Designing a nanobody against the protein O13800

The nanobody in this tutorial covers a patch of the target, UniProt O13800, where a β-strand with an accessible backbone edge runs between helices. Hydrophobic side chains lie along and beside the strand, with charged and polar ones around them.

Target sequence: MNQVTQFSGNSANLMLYWILKSYYSRFDRIMWIDTLGTFNPAALPLPCLEKTMLVRSFDAQGLKDAVDELESNLKSSEDQAYALCIDSFSNPIGLLMAQGNISFAHAFMMTLGRKCRILTRKFRLAVYLSTSLVYIKQLHLSKPALGNSWPFCLDHSYILEDQQHNKCLVHCNQSRKDLLGCSQLFLLLKGSFTHEYLTIDFYNGTPVSVSSKLHVSPSLYHSSTLNSPS

Starting nanobody sequence: DVQLVESGGGLVQPGGSLRLSCAASGRTFSSYAVGWFRQAPGKEREFIGAISGSGGSTYYAVSEKGRFTISRDNSKNTLYLQMNSLRPEDTAVYYCAAKEYFTAVFYSDYDYWGQGTLVTVSS

Modelled complex:
Amino acid sequence: MNQVTQFSGNSANLMLYWILKSYYSRFDRIMWIDTLGTFNPAALPLPCLEKTMLVRSFDAQGLKDAVDELESNLKSSEDQAYALCIDSFSNPIGLLMAQGNISFAHAFMMTLGRKCRILTRKFRLAVYLSTSLVYIKQLHLSKPALGNSWPFCLDHSYILEDQQHNKCLVHCNQSRKDLLGCSQLFLLLKGSFTHEYLTIDFYNGTPVSVSSKLHVSPSLYHSSTLNSPS
Amino acid sequence: DVQLVESGGGLVQPGGSLRLSCAASGRTFSSYAVGWFRQAPGKEREFIGAISGSGGSTYYAVSEKGRFTISRDNSKNTLYLQMNSLRPEDTAVYYCAAKEYFTAVFYSDYDYWGQGTLVTVSS
Repeated sequence: MNQVTQFSGNSANLMLYWILKSYYSRFDRIMWIDTLGTFNPAALPLPCLEKTMLVRSFDAQGLKDAVDELESNLKSSEDQAYALCIDSFSNPIGLLMAQGNISFAHAFMMTLGRKCRILTRKFRLAVYLSTSLVYIKQLHLSKPALGNSWPFCLDHSYILEDQQHNKCLVHCNQSRKDLLGCSQLFLLLKGSFTHEYLTIDFYNGTPVSVSSKLHVSPSLYHSSTLNSPS
Repeated sequence: DVQLVESGGGLVQPGGSLRLSCAASGRTFSSYAVGWFRQAPGKEREFIGAISGSGGSTYYAVSEKGRFTISRDNSKNTLYLQMNSLRPEDTAVYYCAAKEYFTAVFYSDYDYWGQGTLVTVSS
């Protein structure tokens, strides 16, 4: 709770549903910011939906306005626990960058990311973000979008690698704080941090089980060096 | 100040659709966040959703499971609620409401309210 966690990859939004399905009882309120128009209410139990506010925002300003609205809610109800899910954070930022002023888009993104992190320190707030991956040809690897400065706004970053048969590998990409930081998601999902990778089984876009499985993807080994706890 | 008048309510069969309108009068409609609520007989008033002044963000209580869509047309000073796949339990008086600043309280602290429009879903 009180942390900013990023999931990157094509299946990243399914991890957001899994987190809420598993842990909605820990939160009094949930805000889901849907920037793609793809929110699926069938993926969550009714008690979770009853405490969820869906925000549909398709540009960066709408994303900022929704976070500002959340801040106002947190200030008026400081003893309540909140979850913020943003699916996807990278899409509206990418659209802003495509408008041509990259420096403005970068400053906007970093200001918003820092605000999210500050809110998790001031209030009982957990923030879960989904972002895309980008392939870096010169390095022959994929890494989370939004560039080299963005990880400074995150406490944890995980990369989801799609597998056959509705499975997904979860790789820890970043932990800022300690030897156990990369295993915090594994702790939540499995109750153990001895495994570097988790396999999550999905049924109709809903996570149904978590197992420990060691799989190694060459494209992901190199993407974790920015966020290694060394 | 803003004054709000709902319209478009009436009798509709289950599975049907209905669009409610809320006409606003007063200065600077675009500076208000506006929302829809409903109250069924014997029940508490229920938040449905809201839309920012610019119309760039819409907010929904997800219990209706995506059947309702909120929009606004600032050139006509009008808020809309599109309701699809209506069911008898959607029978209620529907209210529009406005608040001068977009604040954090998802279902309360609206400053201005319409008189309501009755929607009846019955075969």

Numbering is sequential along each chain and follows no antibody scheme. All structures and effects on binding described here are computed, and none has been measured.

At the start, binder T58 in CDR2 and Y60 in the framework pair their backbones with target R56 and L54. Binder F47, Y59 and F106 gather around target M53, while binder V62 rests against target L49, T52 and L54. Each variant is made from the best design so far, called the parent, and compared with it.

1. What does V105I/F106S/S108E do in CDR3? Prediction: binding is essentially unchanged, and the parent stays. Serine gives up the contacts of F106 with target M31, M53, E69 and N73, and E108 finds no lasting partner. Neighbours may compensate: binder I105 reaches target M53, F102 meets target D68, and T103 hydrogen-bonds to target E69.

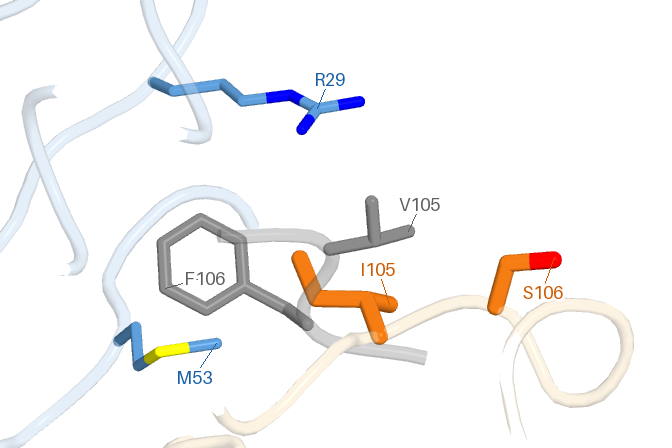
V105I and F106S near target R29 and M53, with the old binder laid onto the new pose, old side chains in gray, new ones in orange and target residues in blue. Only one of the repeated predictions is pictured each time, with dashes for its possible hydrogen bonds; the discussion ignores those that don't recur across predictions.

2. How does the framework pair V62L/K65Y fare? Prediction: this is a far better predicted binder, and it becomes the parent. Leucine keeps valine's contacts and adds target F39. Where lysine only grazed the surface, Y65 lies against target P41, L54 and R56 and hydrogen-bonds to that arginine. Fuller burial of a largely hydrophobic patch is a plausible reason, though this variant cannot separate the two replacements.

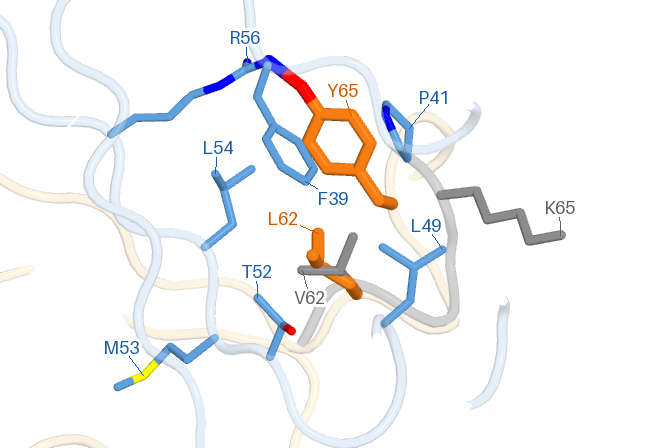
V62L and K65Y among target F39, P41, L49, L54 and R56.

3. Does G53S in CDR2 matter? Prediction: the complex is about as stable as before, so the replacement is not kept. Neither glycine nor serine holds a contact with the target. Shifts elsewhere, such as binder Y65 reaching target F39, bring no net benefit.

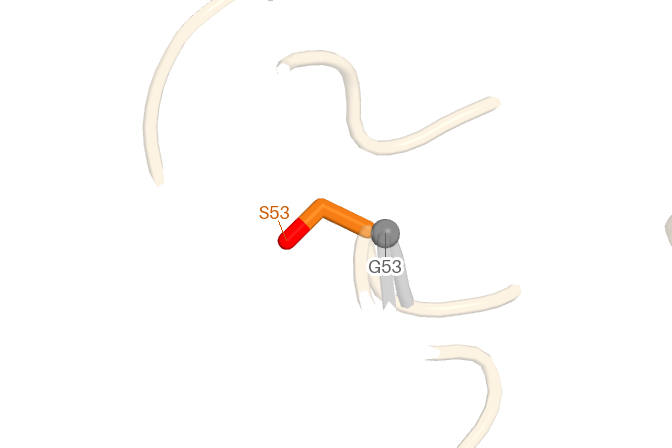
G53S, with no target residue near enough to draw.

4. What follows from L62I/Y65W/F106S? Prediction: the set destabilizes the modelled complex and is dropped. I62 loses target T52, and W65 keeps only target P41, without tyrosine's hydrogen bond. S106 leaves target M53, and the CDR3 backbone loses its bonds to target E69. New contacts by binder F102 apparently cannot offset losses in both regions.

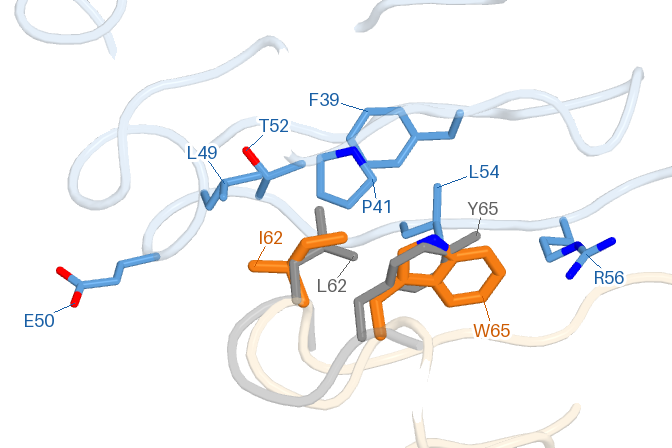
L62I and Y65W beside target F39, P41, L49, L54 and R56.

5. Suppose the starting framework residues return alongside a larger CDR3 ring, in L62V/Y65K/F106W? Prediction: binding weakens slightly, and the parent stands. W106 spreads over target R29, I30, M31, M53, N73 and Y82. V62 touches the same residues as leucine, but K65 merely brushes target P41, which makes the missing tyrosine the likeliest cost.

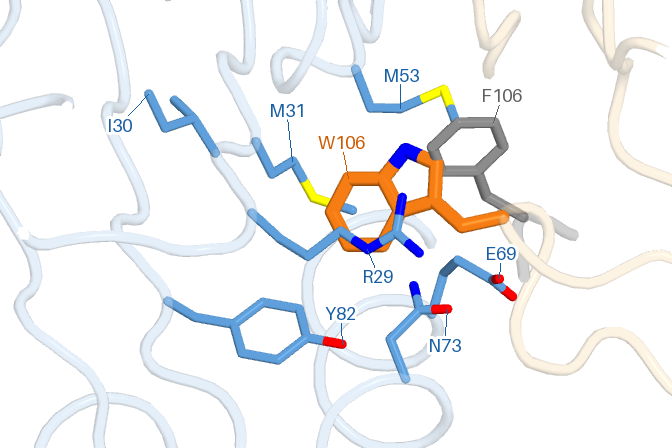
F106W with target R29, I30, M31, M53, N73 and Y82.

6. What about L62V/T103K, in the framework and CDR3? Prediction: it is an equivalent predicted binder and is not adopted. Valine again covers target F39, L49, T52 and L54, suggesting that leucine's extra carbon is dispensable while Y65 is present. K103 only skims target E69 and forms no salt bridge despite the opposite charge.

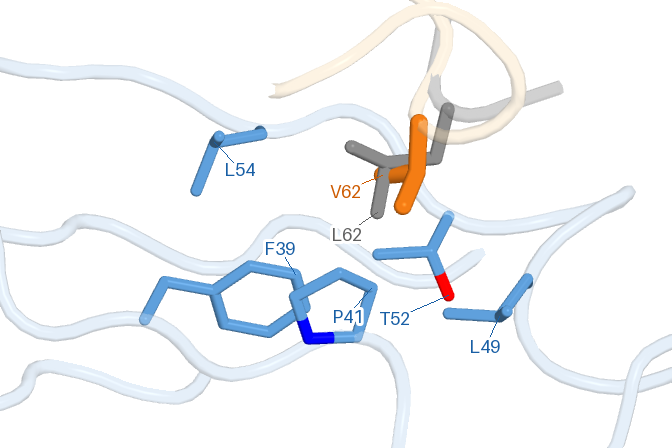
L62V near target F39, P41, L49, T52 and L54.

7. What does F106W do alone? Prediction: it stabilizes the modelled complex and is carried forward. The backbone bond to target E69 and the contact with target M53 remain, while the larger indole adds target R29, I30, M31, L70 and N73. That wider coverage probably explains the gain over phenylalanine in this parent. It also places the loss in variant 5 with the framework pair.

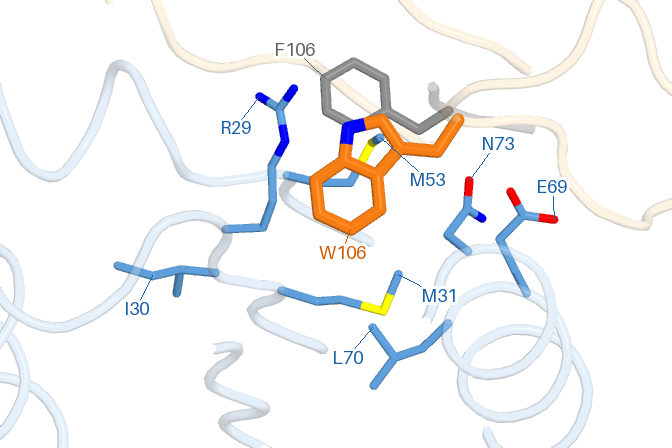
F106W amid target R29, I30, M31, M53, E69, L70 and N73.

8. How do the bulkier side chains of S57T/A104L fare in CDR2 and CDR3? Prediction: binding is probably weakened, so the parent is retained. Both positions keep their hydrogen bonds and add packing, T57 against target S57 and L104 against target E69. However, binder Y59 and V105 stop packing against that glutamate, and W106 loses target M31. The added bulk may displace its neighbours.

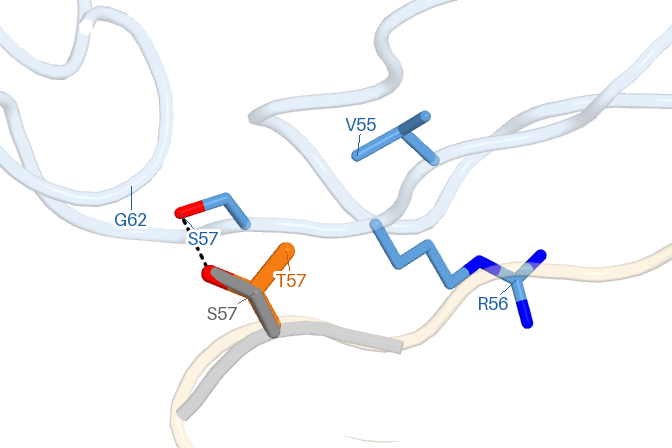
S57T beside target V55, R56, S57 and G62.

9. What happens with S52T/G53S/T58E, all in CDR2? Prediction: binding strengthens, giving a new parent. T52 and S53 of the binder make no persistent contact, and E58 keeps threonine's backbone pairing with target R56, against which binder Y60 now packs. A negative charge near that arginine could help, but the contacts do not clearly explain the gain.

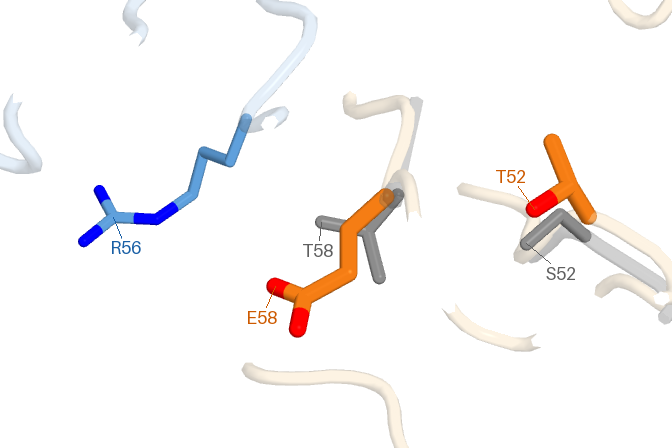
T58E and S52T with target R56.

10. How does G56N/T103K/W106F, spanning CDR2 and CDR3, compare? Prediction: stability is much the same, and the parent stays. N56 hydrogen-bonds to target F58 and D59, and K103 forms a salt bridge with target D65. Meanwhile the smaller ring at 106 loses target R29, and binder Y60 loses its packing on target L54 and R56. Gains and losses may cancel.

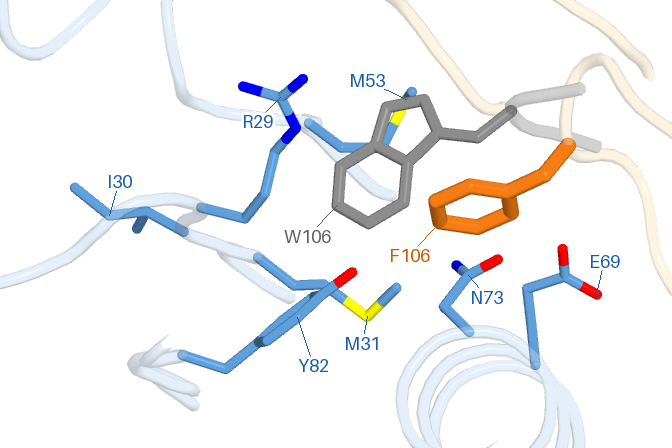
W106F among target R29, M31, M53, E69 and N73.

11. What if W106K puts a charged chain in place of the ring? Prediction: binding holds about level, and the replacement is not taken up. Lysine trades all of tryptophan's contacts for a hydrogen bond to target S76. New hydrogen bonds from binder S54, Y59 and Y65 may compensate, but this parent seems less reliant on the ring than variant 7 would suggest.

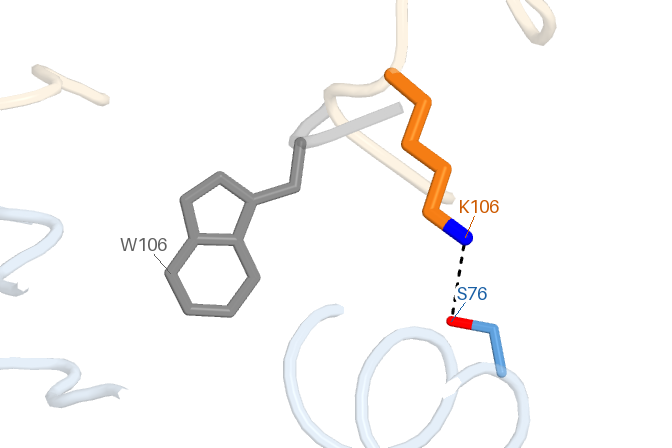
W106K and target S76, with the old binder laid onto the new pose.

12. Does L62V/F102T, in the framework and CDR3, shift the balance? Prediction: it is neither a better nor a poorer predicted binder, so the parent remains. Valine covers leucine's patch, also touches target M53, and pairs its backbone with target T52. Binder position 102 has no regular partner with either side chain.

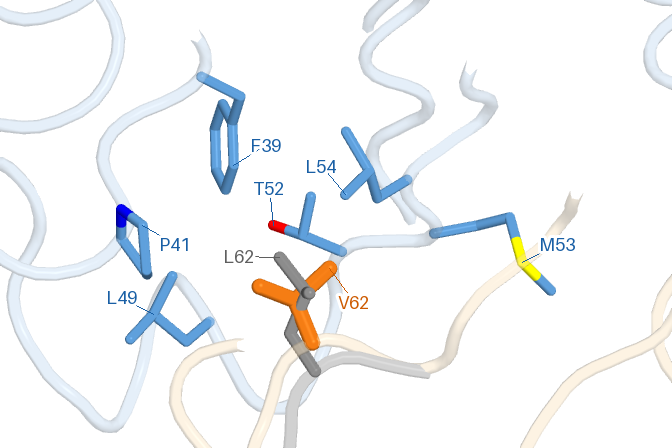
L62V against target F39, L49, T52, M53 and L54.

13. What comes of L62V/Y65K/W106S? Prediction: the complex is destabilized, and the variant is set aside. Y65, which in this parent lies on target L46 and L49, gives way to a lysine with no stable contact, and V62 loses target F39. S106 retains the backbone bond to target E69 but none of the ring's packing. On this evidence alone, either region could be responsible.

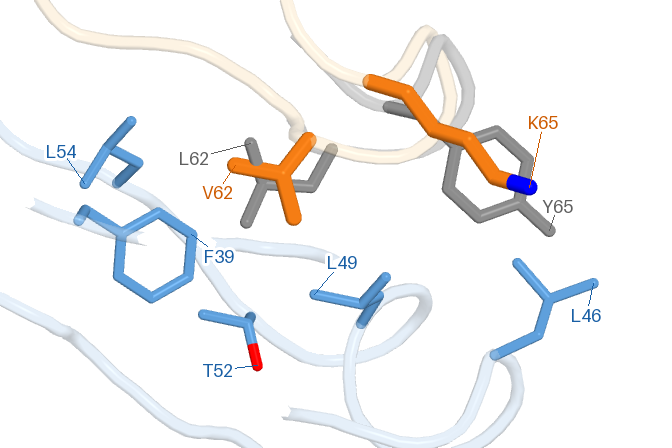
L62V and Y65K near target F39, L46, L49, T52 and L54.

14. And W106S by itself? Prediction: binding is about unchanged, and tryptophan stays. Serine loses the contacts with target R29, M31, M53, E69 and N73, so the contacts do not explain this tolerance. The result does point to the framework pair as the main cost in variant 13, most likely Y65K, since valine at 62 is tolerated in variants 6 and 12.

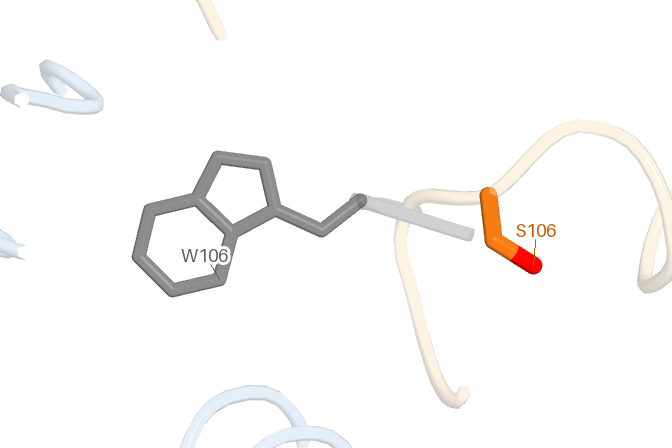
W106S, with the old binder laid onto the new pose and no target residue near enough to draw.

15. What is the effect of S54R/T103R/W106Y across CDR2 and CDR3? Prediction: it is a better predicted binder and takes over as parent. Where serine had no firm contact, R54 forms a salt bridge with target D65 on an acidic helix face. Y106 packs against target M53, E69 and N73 and hydrogen-bonds to that asparagine, while R103 only grazes target E69. The new polar pairings are plausible contributors, but neither is tested alone.

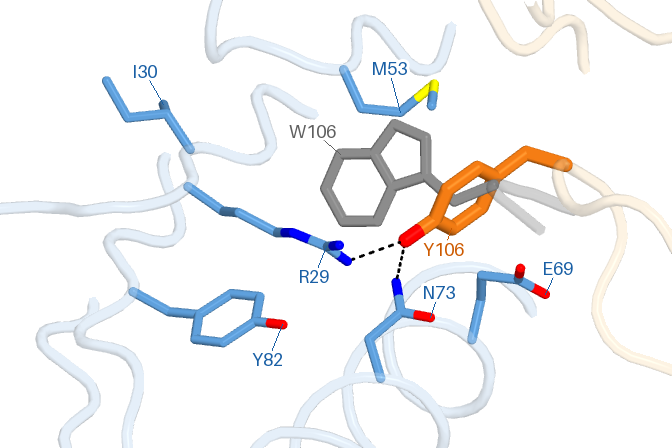
W106Y with target R29, I30, M53, E69, N73 and Y82.

16. How does CDR2 respond to G56N/Y59F? Prediction: binding weakens, and the parent is kept. N56 makes the same hydrogen bonds as in variant 10. F59, lacking the hydroxyl, holds target M53, V55 and E69 but loses A66, and binder Y65 moves from target L46 and L49 to F39. Because N56 also appears in a neutral variant, suspicion falls on Y59F, without proof.

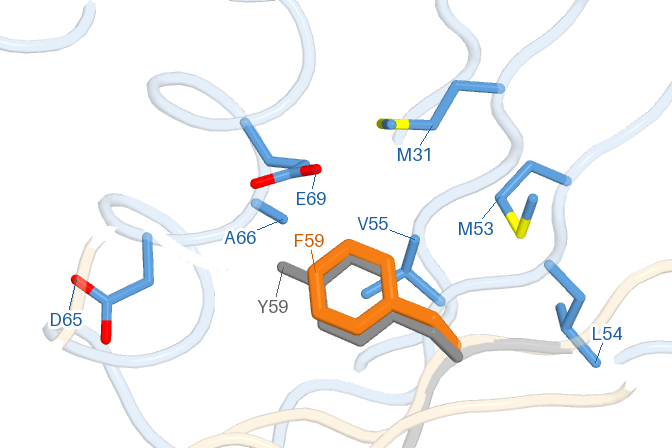
Y59F among target M53, V55, D65, A66 and E69.

17. What does S57W/Y59E do in the same loop? Prediction: this is a far poorer predicted binder and is discarded. The nanobody adopts a different pose, with W57 against target R56 and its hydrogen bond to target S57 gone. E59 touches target L54 and forms a salt bridge with target R56, but tyrosine's packing on target M53, V55, A66 and E69 disappears. Bulk at 57, charge at 59, or both may be incompatible with the original fit.

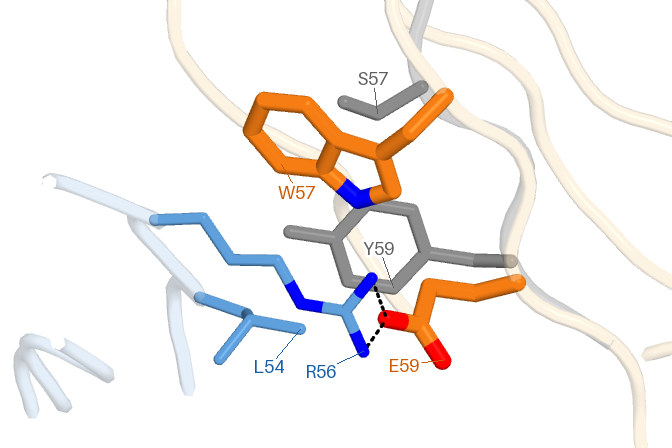
Y59E and S57W near target L54 and R56, with the old binder laid onto the new pose.

The best design overall is variant 15, a far better predicted binder than the start, with a confidently modelled interface. It carries S52T/G53S/S54R/T58E/V62L/K65Y/T103R/F106Y.

Final sequence: DVQLVESGGGLVQPGGSLRLSCAASGRTFSSYAVGWFRQAPGKEREFIGAITSRGGSEYYALSEYGRFTISRDNSKNTLYLQMNSLRPEDTAVYYCAAKEYFRAVYYSDYDYWGQGTLVTVSS

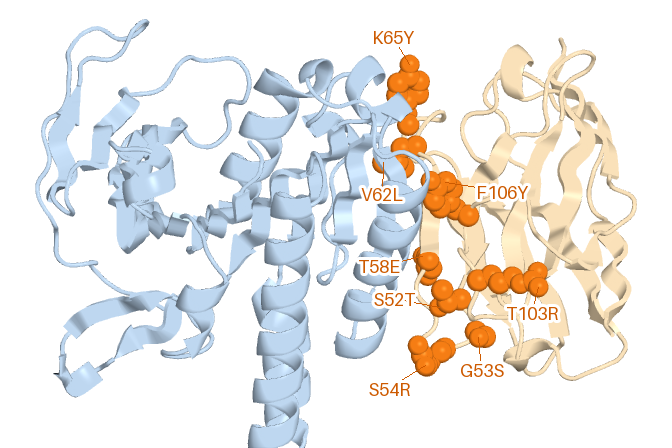
The whole final complex, with the target in pale blue, the binder in pale orange and side chains that differ from the start as orange spheres.

The predictions favor a binder that pairs the backbone of positions 58 and 60 with target R56 and L54 and covers the hydrophobic surface on either side. In the framework, they favor tyrosine at 65 with leucine or valine at 62, over the patch around target F39, L46 and L49. In CDR2, they favor a small hydrogen-bonding serine at 57 and tyrosine at 59, which joins binder F47 on target M53. Arginine at 54, facing target D65, and glutamate at 58 belong to favored combinations, though their separate worth is unknown.

In CDR3, the best design bonds its backbone to target E69 and sets an aromatic ring at 106 against target M53 and N73. That position can add predicted affinity, yet it tolerates serine or lysine in an otherwise improved binder. The predictions disfavor the combinations that remove Y65, replace Y59 or enlarge binder S57, and they give no assurance that an extra hydrogen bond or salt bridge will make up for lost packing.